# Designing a minibinder for restriction endonuclease subunit S

The target was restriction endonuclease subunit S from an unclassified Bradyrhizobium, possibly a single domain of it.

Target sequence: MHEPGGHYRVVQGKDVGSNGTLSLDGMVRISEVPGKGPPDILGAGELILQTRGLSYRAAVVPQVPAPMVAAGSLFILRPDPTRISAEYLVFFLNLPATQGVLRQKATGSTIPNLRRSAIEEVQVPLPSLSDQHQLVELGRLVRRQADIAERLNALRLEELHFLATGRADNATPQR

Starting binder: EEEDLEDLTEDELKKLLKEVSKAGMKEAGKYMMRNNFSLEDMKRILRIMRAAFGSDFDDDDDDDEEDLAAYIRRFAADDRR

Computed backbone of the complex, before any changes:
Amino acid sequence: MHEPGGHYRVVQGKDVGSNGTLSLDGMVRISEVPGKGPPDILGAGELILQTRGLSYRAAVVPQVPAPMVAAGSLFILRPDPTRISAEYLVFFLNLPATQGVLRQKATGSTIPNLRRSAIEEVQVPLPSLSDQHQLVELGRLVRRQADIAERLNALRLEELHFLATGRADNATPQR
Amino acid sequence: EEEDLEDLTEDELKKLLKEVSKAGMKEAGKYMMRNNFSLEDMKRILRIMRAAFGSDFDDDDDDDEEDLAAYIRRFAADDRR
Repeated sequence: MHEPGGHYRVVQGKDVGSNGTLSLDGMVRISEVPGKGPPDILGAGELILQTRGLSYRAAVVPQVPAPMVAAGSLFILRPDPTRISAEYLVFFLNLPATQGVLRQKATGSTIPNLRRSAIEEVQVPLPSLSDQHQLVELGRLVRRQADIAERLNALRLEELHFLATGRADNATPQR
Repeated sequence: EEEDLEDLTEDELKKLLKEVSKAGMKEAGKYMMRNNFSLEDMKRILRIMRAAFGSDFDDDDDDDEEDLAAYIRRFAADDRR
């Protein structure tokens, strides 16, 4: 029982969803942010990026009523919204090819880690905001199609499991 | 919001896949036309995307590919008289 109703929410790597959003349920709270000077409060429309482990996914910071800070393993991105939409930047960073580039740049023997310089080397195309919106919608449709196809494949694998186990049942002798 | 795909039958999943794939092709075509991709590049990219999504479950796969190419040509001709 340390701090009843902590004032700050702390975003951790586990809170970054695969869909480019933050999971707010169960987010850690603290009363004081450790460190020197005023805490670096996340603003709505900013981005956070995972920098440790096997994935380096990004999420958009939502509007919330309580102040939010990022855990030290997260990198904060503050793009100019007149040039790049937050949704587009999340879309691009979360593309498998971009994730592959980030994984190749990560260093460390036990738990890989991205350095700031590696993140800054990522080349992000900047088409018009209208084109950015179209690419985000296309990405959503491609993801949706992949999910449906994966479910269809899972049904096929269920049939194979039935064949394997049903043939074992047929080994029972008959008169 | 994600739909629960686990509740759908195989036939429902195939229908949904066809609908989503056509929407994706339409959006990709619009983007490539606005960004001046050549007709050859557009055909190649759309063929790859269709092969990944729809041809496994399409009854008329050869006609669909030709229809997309004709659609693209017709749209481009309307923009340039």

Every structure here, and every gain, loss or tie in binding, was computed rather than measured.

## Round 1

In the starting binder, histidine in place of Tyr31 and tyrosine in place of Phe53 were predicted to reduce binding. On the binder's first helix, Tyr31 had rested against the target's Asp131, Gln134 and Leu135, and the smaller histidine lost Gln134. In a loop, Phe53 had touched the target's Val142 and Gln145, and tyrosine kept only Gln145. Either loss could have contributed, and the starting design remained the current lead.

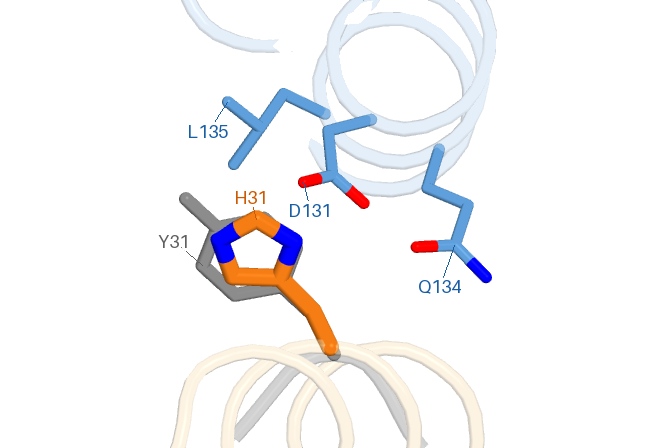
Histidine in place of binder Tyr31, near Asp131, Gln134 and Leu135, with the old side chain gray, the new one orange and target residues blue. In every panel, a dashed line is a polar contact in that particular model; the description keeps to bonds found in a majority of the models.

## Round 2

Carrying valine in place of Glu27 and lysine in place of Arg34, the design was expected to bind more strongly than the current lead. Both sites lay on the first helix. Glu27 had touched the target's Leu141, while valine reached Leu138 too, plausibly a better match for these oily side chains than a charged residue. Lysine kept arginine's hydrogen bond to the target's Ser130 and salt bridge with Asp131, but gave up Gln134. Both changes were carried forward.

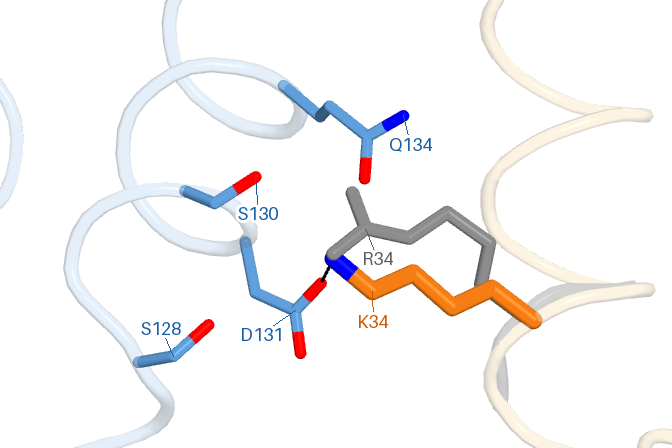
Lysine in place of binder Arg34, near the target's Ser128, Ser130, Asp131 and Gln134.

## Round 3

With proline in place of Glu3 and threonine in place of Phe53, interaction with the target was predicted to be favoured. In the current lead, Glu3 had no lasting contact, whereas proline formed a backbone hydrogen bond to the target's Arg144, perhaps by stiffening the opening loop. Threonine gave up Phe53's contact with the target's Gln145, and Met49, on the binder's second helix, gained a backbone hydrogen bond to that residue. The changes could not be credited separately, and both joined the current lead.

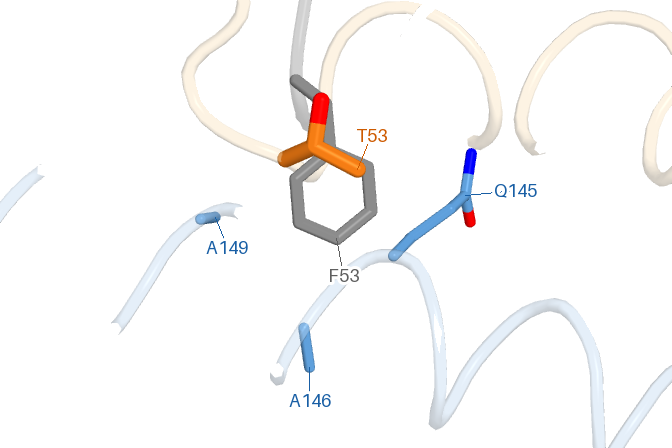
Threonine in place of binder Phe53, near the target's Gln145, Ala146 and Ala149.

## Round 4

A variant with glutamine in place of Leu16 and glutamate in place of Asp56 was set against the current lead, and its computed binding was about the same. Leu16, on the first helix, had leaned on the target's Ile148. Glutamine only grazed Ile148 and Arg144, and the binder's Val20 also lost Ile148. In a loop, Asp56's faint contact with the target's Arg156 disappeared. These losses seemed tolerable, but neither change was kept.

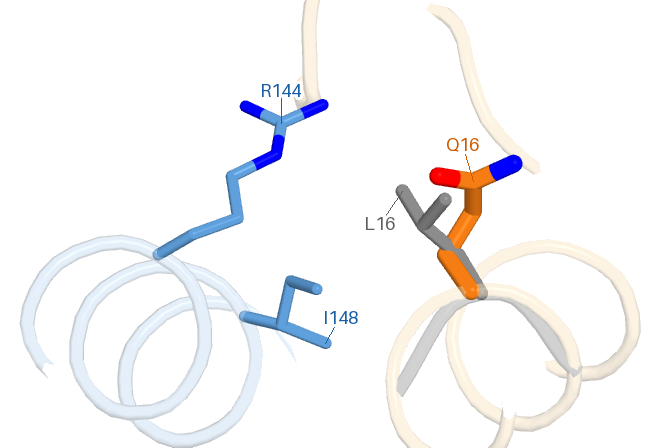
Glutamine in place of binder Leu16, near the target's Arg144 and Ile148.

## Round 5

In this binder, methionine in place of Glu2 and isoleucine in place of Ala28 were predicted to reduce binding sharply. Glu2, in the opening loop, had formed salt bridges with the target's Arg140 and Arg144, which uncharged methionine could not replace. Isoleucine still met the target's Leu138, but the binder's Met49 lost Leu138 and Gln145, and its Leu5 lost Arg144. Lost charge pairing and crowding at position 28 were both plausible causes. The pair was dropped.

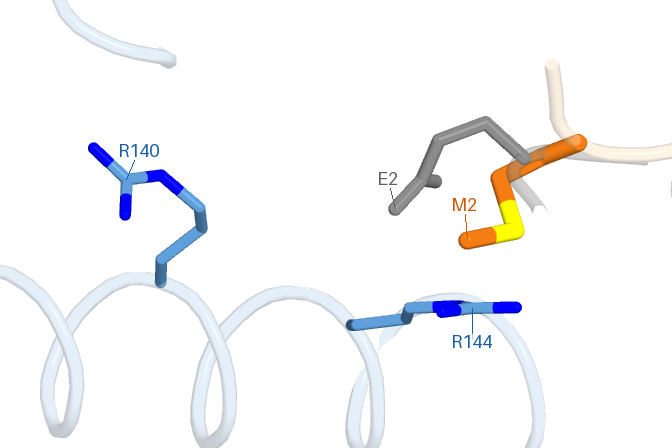
Methionine in place of binder Glu2, near the target's Arg140 and Arg144.

## Round 6

Carrying arginine in place of Leu17 and phenylalanine in place of Ser21, the design was expected to bind more weakly than the current lead. On the first helix, Leu17 had lain against the target's Gln145 and Ile148; arginine shifted to Ile148 and Leu152, bringing charge to a nonpolar patch. Phenylalanine lost Ser21's hydrogen bond to Gln145, and the binder's Met49 lost its target contacts. A salt bridge from the binder's Glu10 to the target's Arg156 apparently did not compensate, and neither change was kept.

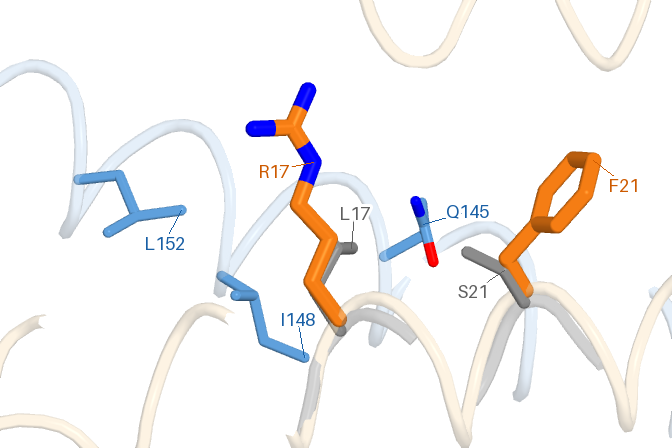
Arginine and phenylalanine in place of binder Leu17 and Ser21, near the target's Gln145, Ile148 and Leu152.

## Round 7

With tryptophan in place of Leu5 and glutamine in place of Ser21, interaction with the target was predicted to be disfavoured. Leu5, in the opening loop, had nestled among the target's Arg144, Asp147, Ile148 and Arg151, and the bulkier tryptophan lost Arg151. Glutamine touched the target's Gln145 without reproducing serine's hydrogen bond, and the binder's Met49 lost its bond there too. Polarity alone seemed insufficient at position 21. The current lead stood.

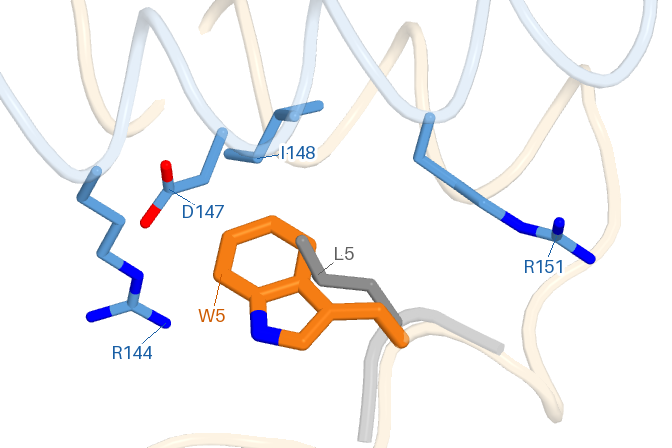
Tryptophan in place of binder Leu5, near the target's Arg144, Asp147, Ile148 and Arg151.

## Round 8

A variant with methionine in place of Ser21 and tryptophan in place of Met49 was compared with the current lead, and its computed binding was inferior. Methionine at 21 made no lasting contact. Tryptophan moved to the target's Leu141 and Val142, abandoning Met49's contact with Leu138. Neither position now hydrogen bonded to the target's Gln145, which may have outweighed the new nonpolar contacts. Both changes were discarded.

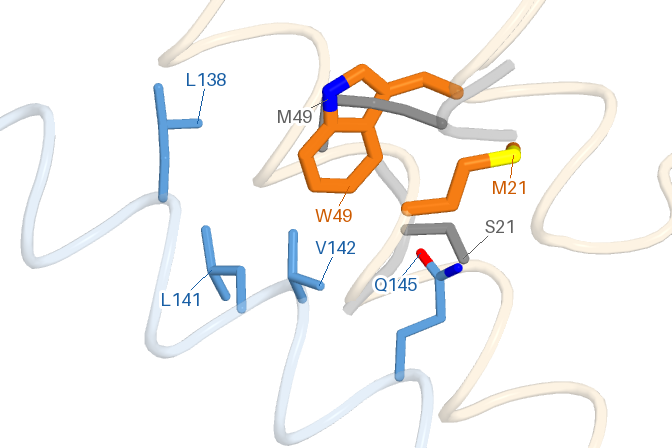
Tryptophan and methionine in place of binder Met49 and Ser21, near the target's Leu138, Leu141, Val142 and Gln145.

## Round 9

In this binder, threonine in place of Leu17 and arginine in place of Lys34 were predicted to reduce binding. Threonine kept the target's Ile148 and hydrogen bonded to Gln145, while arginine regained its bond to Gln134. However, the binder's Ser21 lost its bond to Gln145, Lys14 lost the target's Leu152, and Tyr31 lost Gln134, which the binder's Val27 now touched. The new bonds thus seemed to displace existing contacts, and the pair was dropped.

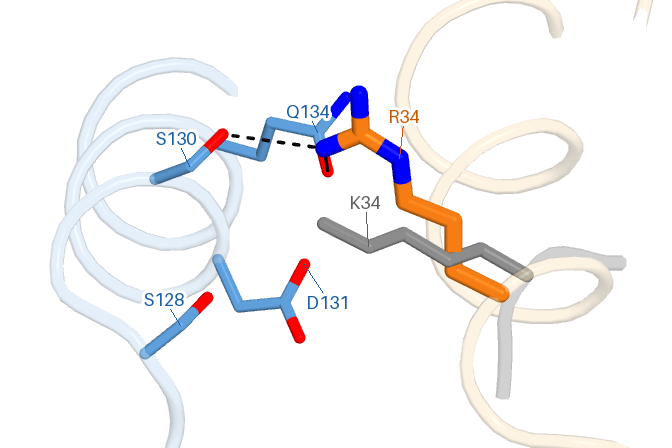
Arginine in place of binder Lys34, near the target's Ser128, Ser130, Asp131 and Gln134.

## Round 10

Carrying methionine in place of Leu17 and alanine in place of Lys34, the design was expected to bind much like the current lead. Methionine, also long and nonpolar, kept the target's Gln145 and Ile148 and added Ala149, though the binder's Lys14, Val20 and Tyr31 each shed some contact. Alanine lost the bonds to the target's Ser130 and Asp131. Either those mattered little or methionine offset their loss. Neither change was adopted.

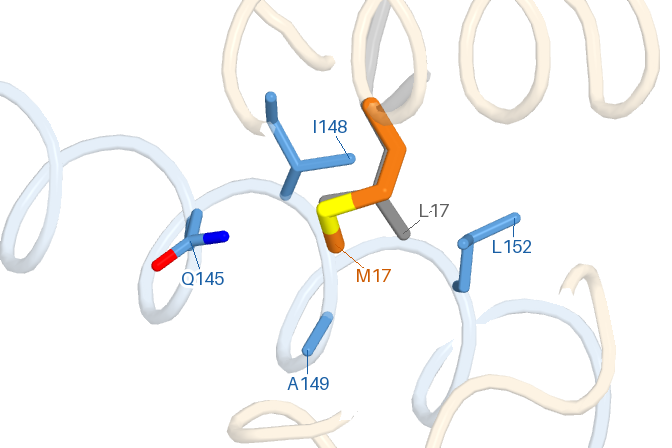
Methionine in place of binder Leu17, near the target's Gln145, Ile148, Ala149 and Leu152.

## Round 11

With lysine in place of Glu6 and methionine in place of Leu17, interaction with the target was predicted to be essentially unaffected. Methionine made the same contacts as before. In the opening loop, lysine broke Glu6's salt bridge with the target's Arg151 and merely brushed that residue. This second tie suggested that methionine was an even exchange for leucine and that the bridge was dispensable. The current lead stayed unchanged.

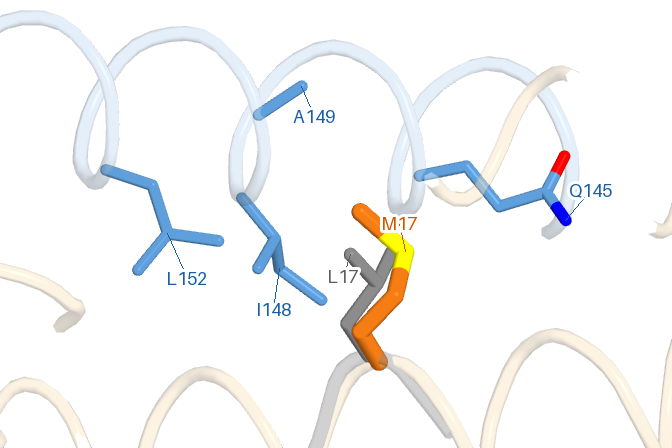
Methionine in place of binder Leu17, beside the target's Gln145, Ile148, Ala149 and Leu152.

## Round 12

A variant with serine in place of Pro3 and valine in place of Leu13 was set against the current lead, and its computed binding was inferior. Serine lost proline's backbone bond to the target's Arg144, and the binder's Leu5 lost Arg144 too. On the first helix, Leu13 had spanned the target's Ile148, Arg151 and Leu152, whereas the shorter valine met Leu152 and Leu155. New contacts from the binder's Glu6 and Glu10 apparently fell short of compensating, and the pair was discarded.

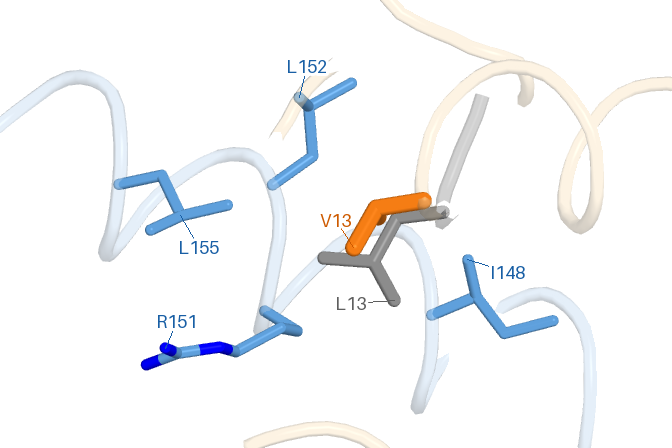
Valine in place of binder Leu13, near the target's Ile148, Arg151, Leu152 and Leu155.

## Round 13

In this binder, serine in place of Ala28 and histidine in place of Tyr31 were predicted to reduce binding greatly. Polar serine scarcely met the target's Leu138, against which alanine had sat, and histidine again lost the target's Gln134. As in round 5, the binder's Met49 lost Leu138 and Gln145. Position 28 therefore seemed to need a side chain both small and nonpolar, although it was never changed alone. Neither change was kept.

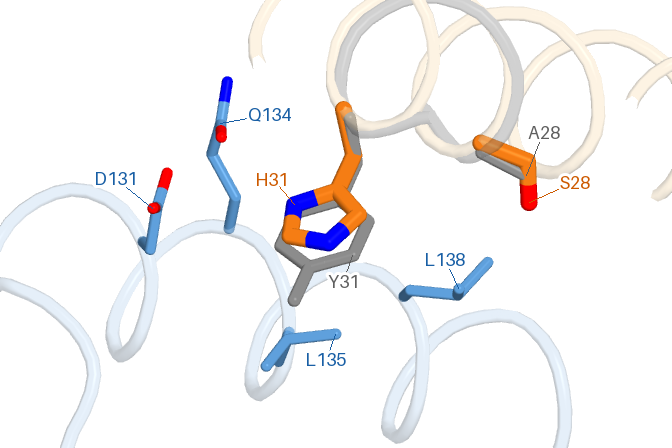
Histidine and serine in place of binder Tyr31 and Ala28, near the target's Asp131, Gln134, Leu135 and Leu138.

## Round 14

Carrying tyrosine in place of Glu6 and glutamate in place of Asp56, the design was expected to bind about as well as the current lead. Tyrosine lay against the target's Arg151 instead of forming a salt bridge, and glutamate again lost the faint contact with Arg156. Together with rounds 4 and 11, this suggested that both loop positions were permissive. The current lead was retained.

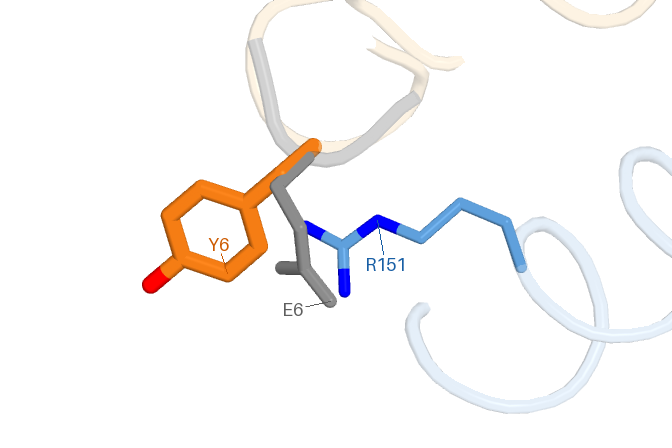
Tyrosine in place of binder Glu6, near the target's Arg151.

## Round 15

With leucine in place of Val20 and histidine in place of Ser21, interaction with the target was predicted to be strongly disfavoured. From the first helix, Val20 had touched the target's Leu141, Arg144, Gln145 and Ile148. Leucine gained a backbone bond to Gln145 but lost Leu141 and Ile148. Histidine lost serine's hydrogen bond to Gln145, and the binder's Met49 lost its own. The larger side chains probably crowded this stretch, and both were rejected.

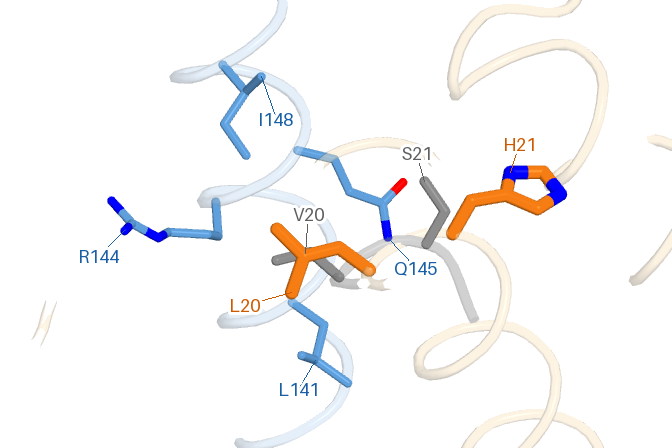
Leucine and histidine in place of binder Val20 and Ser21, near the target's Leu141, Arg144, Gln145 and Ile148.

## Round 16

A variant with isoleucine in place of Glu2 and aspartate in place of Leu16 was compared with the current lead, and its computed binding was inferior. Isoleucine traded the salt bridges with the target's Arg140 and Arg144 for contact with Arg144 and Ile148. Aspartate hardly reached Ile148, which the binder's Val20 also lost. Similar losses at Ile148 were tolerated in round 4, so the missing bridges or the new charge beside Ile148 were likelier causes. Neither change was kept.

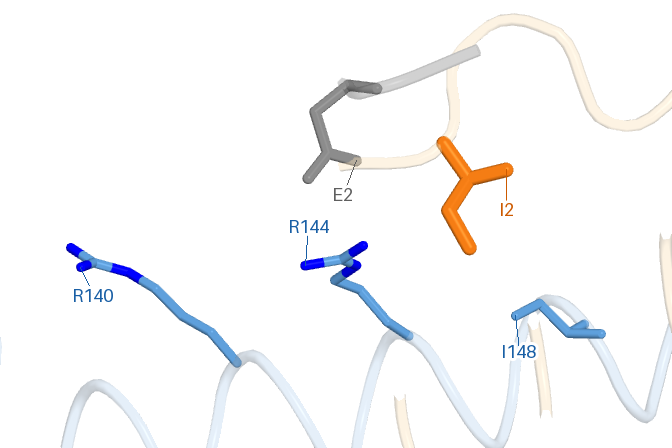
Isoleucine in place of binder Glu2, near the target's Arg140, Arg144 and Ile148.

## The best design

The best design came from round 3, with proline in place of Glu3, valine in place of Glu27, lysine in place of Arg34 and threonine in place of Phe53. It was predicted to bind far better than the starting design, with a confidently modelled interface.

Final binder: EEPDLEDLTEDELKKLLKEVSKAGMKVAGKYMMKNNFSLEDMKRILRIMRAATGSDFDDDDDDDEEDLAAYIRRFAADDRR

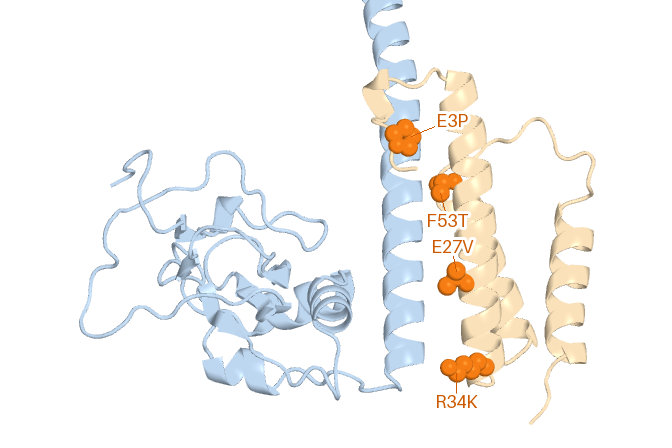
The final complex, with the target pale blue, the binder pale orange and side chains that differ from the start as orange spheres.

## What this target wants from a binder

Because changes came in pairs, each preference was an inference. The predictions favoured nonpolar cover for the target's Leu138, Leu141, Ile148 and Leu152, supplied by the binder's Leu5, Leu13, Val20, Val27, Ala28 and Met49, with leucine or methionine at 17. Nearby, the binder's Tyr31 fared better than histidine against the target's Asp131, Gln134 and Leu135.

Among polar contacts, the predictions favoured hydrogen bonds from the binder's Ser21 and Met49 to the target's Gln145, an acidic side chain at binder position 2 for Arg140 and Arg144, and proline at 3 for a backbone bond to Arg144. Binder positions 6 and 56 appeared permissive, 16 accepted glutamine, and 34 accepted alanine alongside methionine at 17.

The predictions argued against larger side chains at binder positions 5, 20, 21, 28 and 49, a shorter one at 13, and polar ones at 17 and 28. Every variant that lost the bond between the binder's Met49 and the target's Gln145 was predicted to bind more weakly.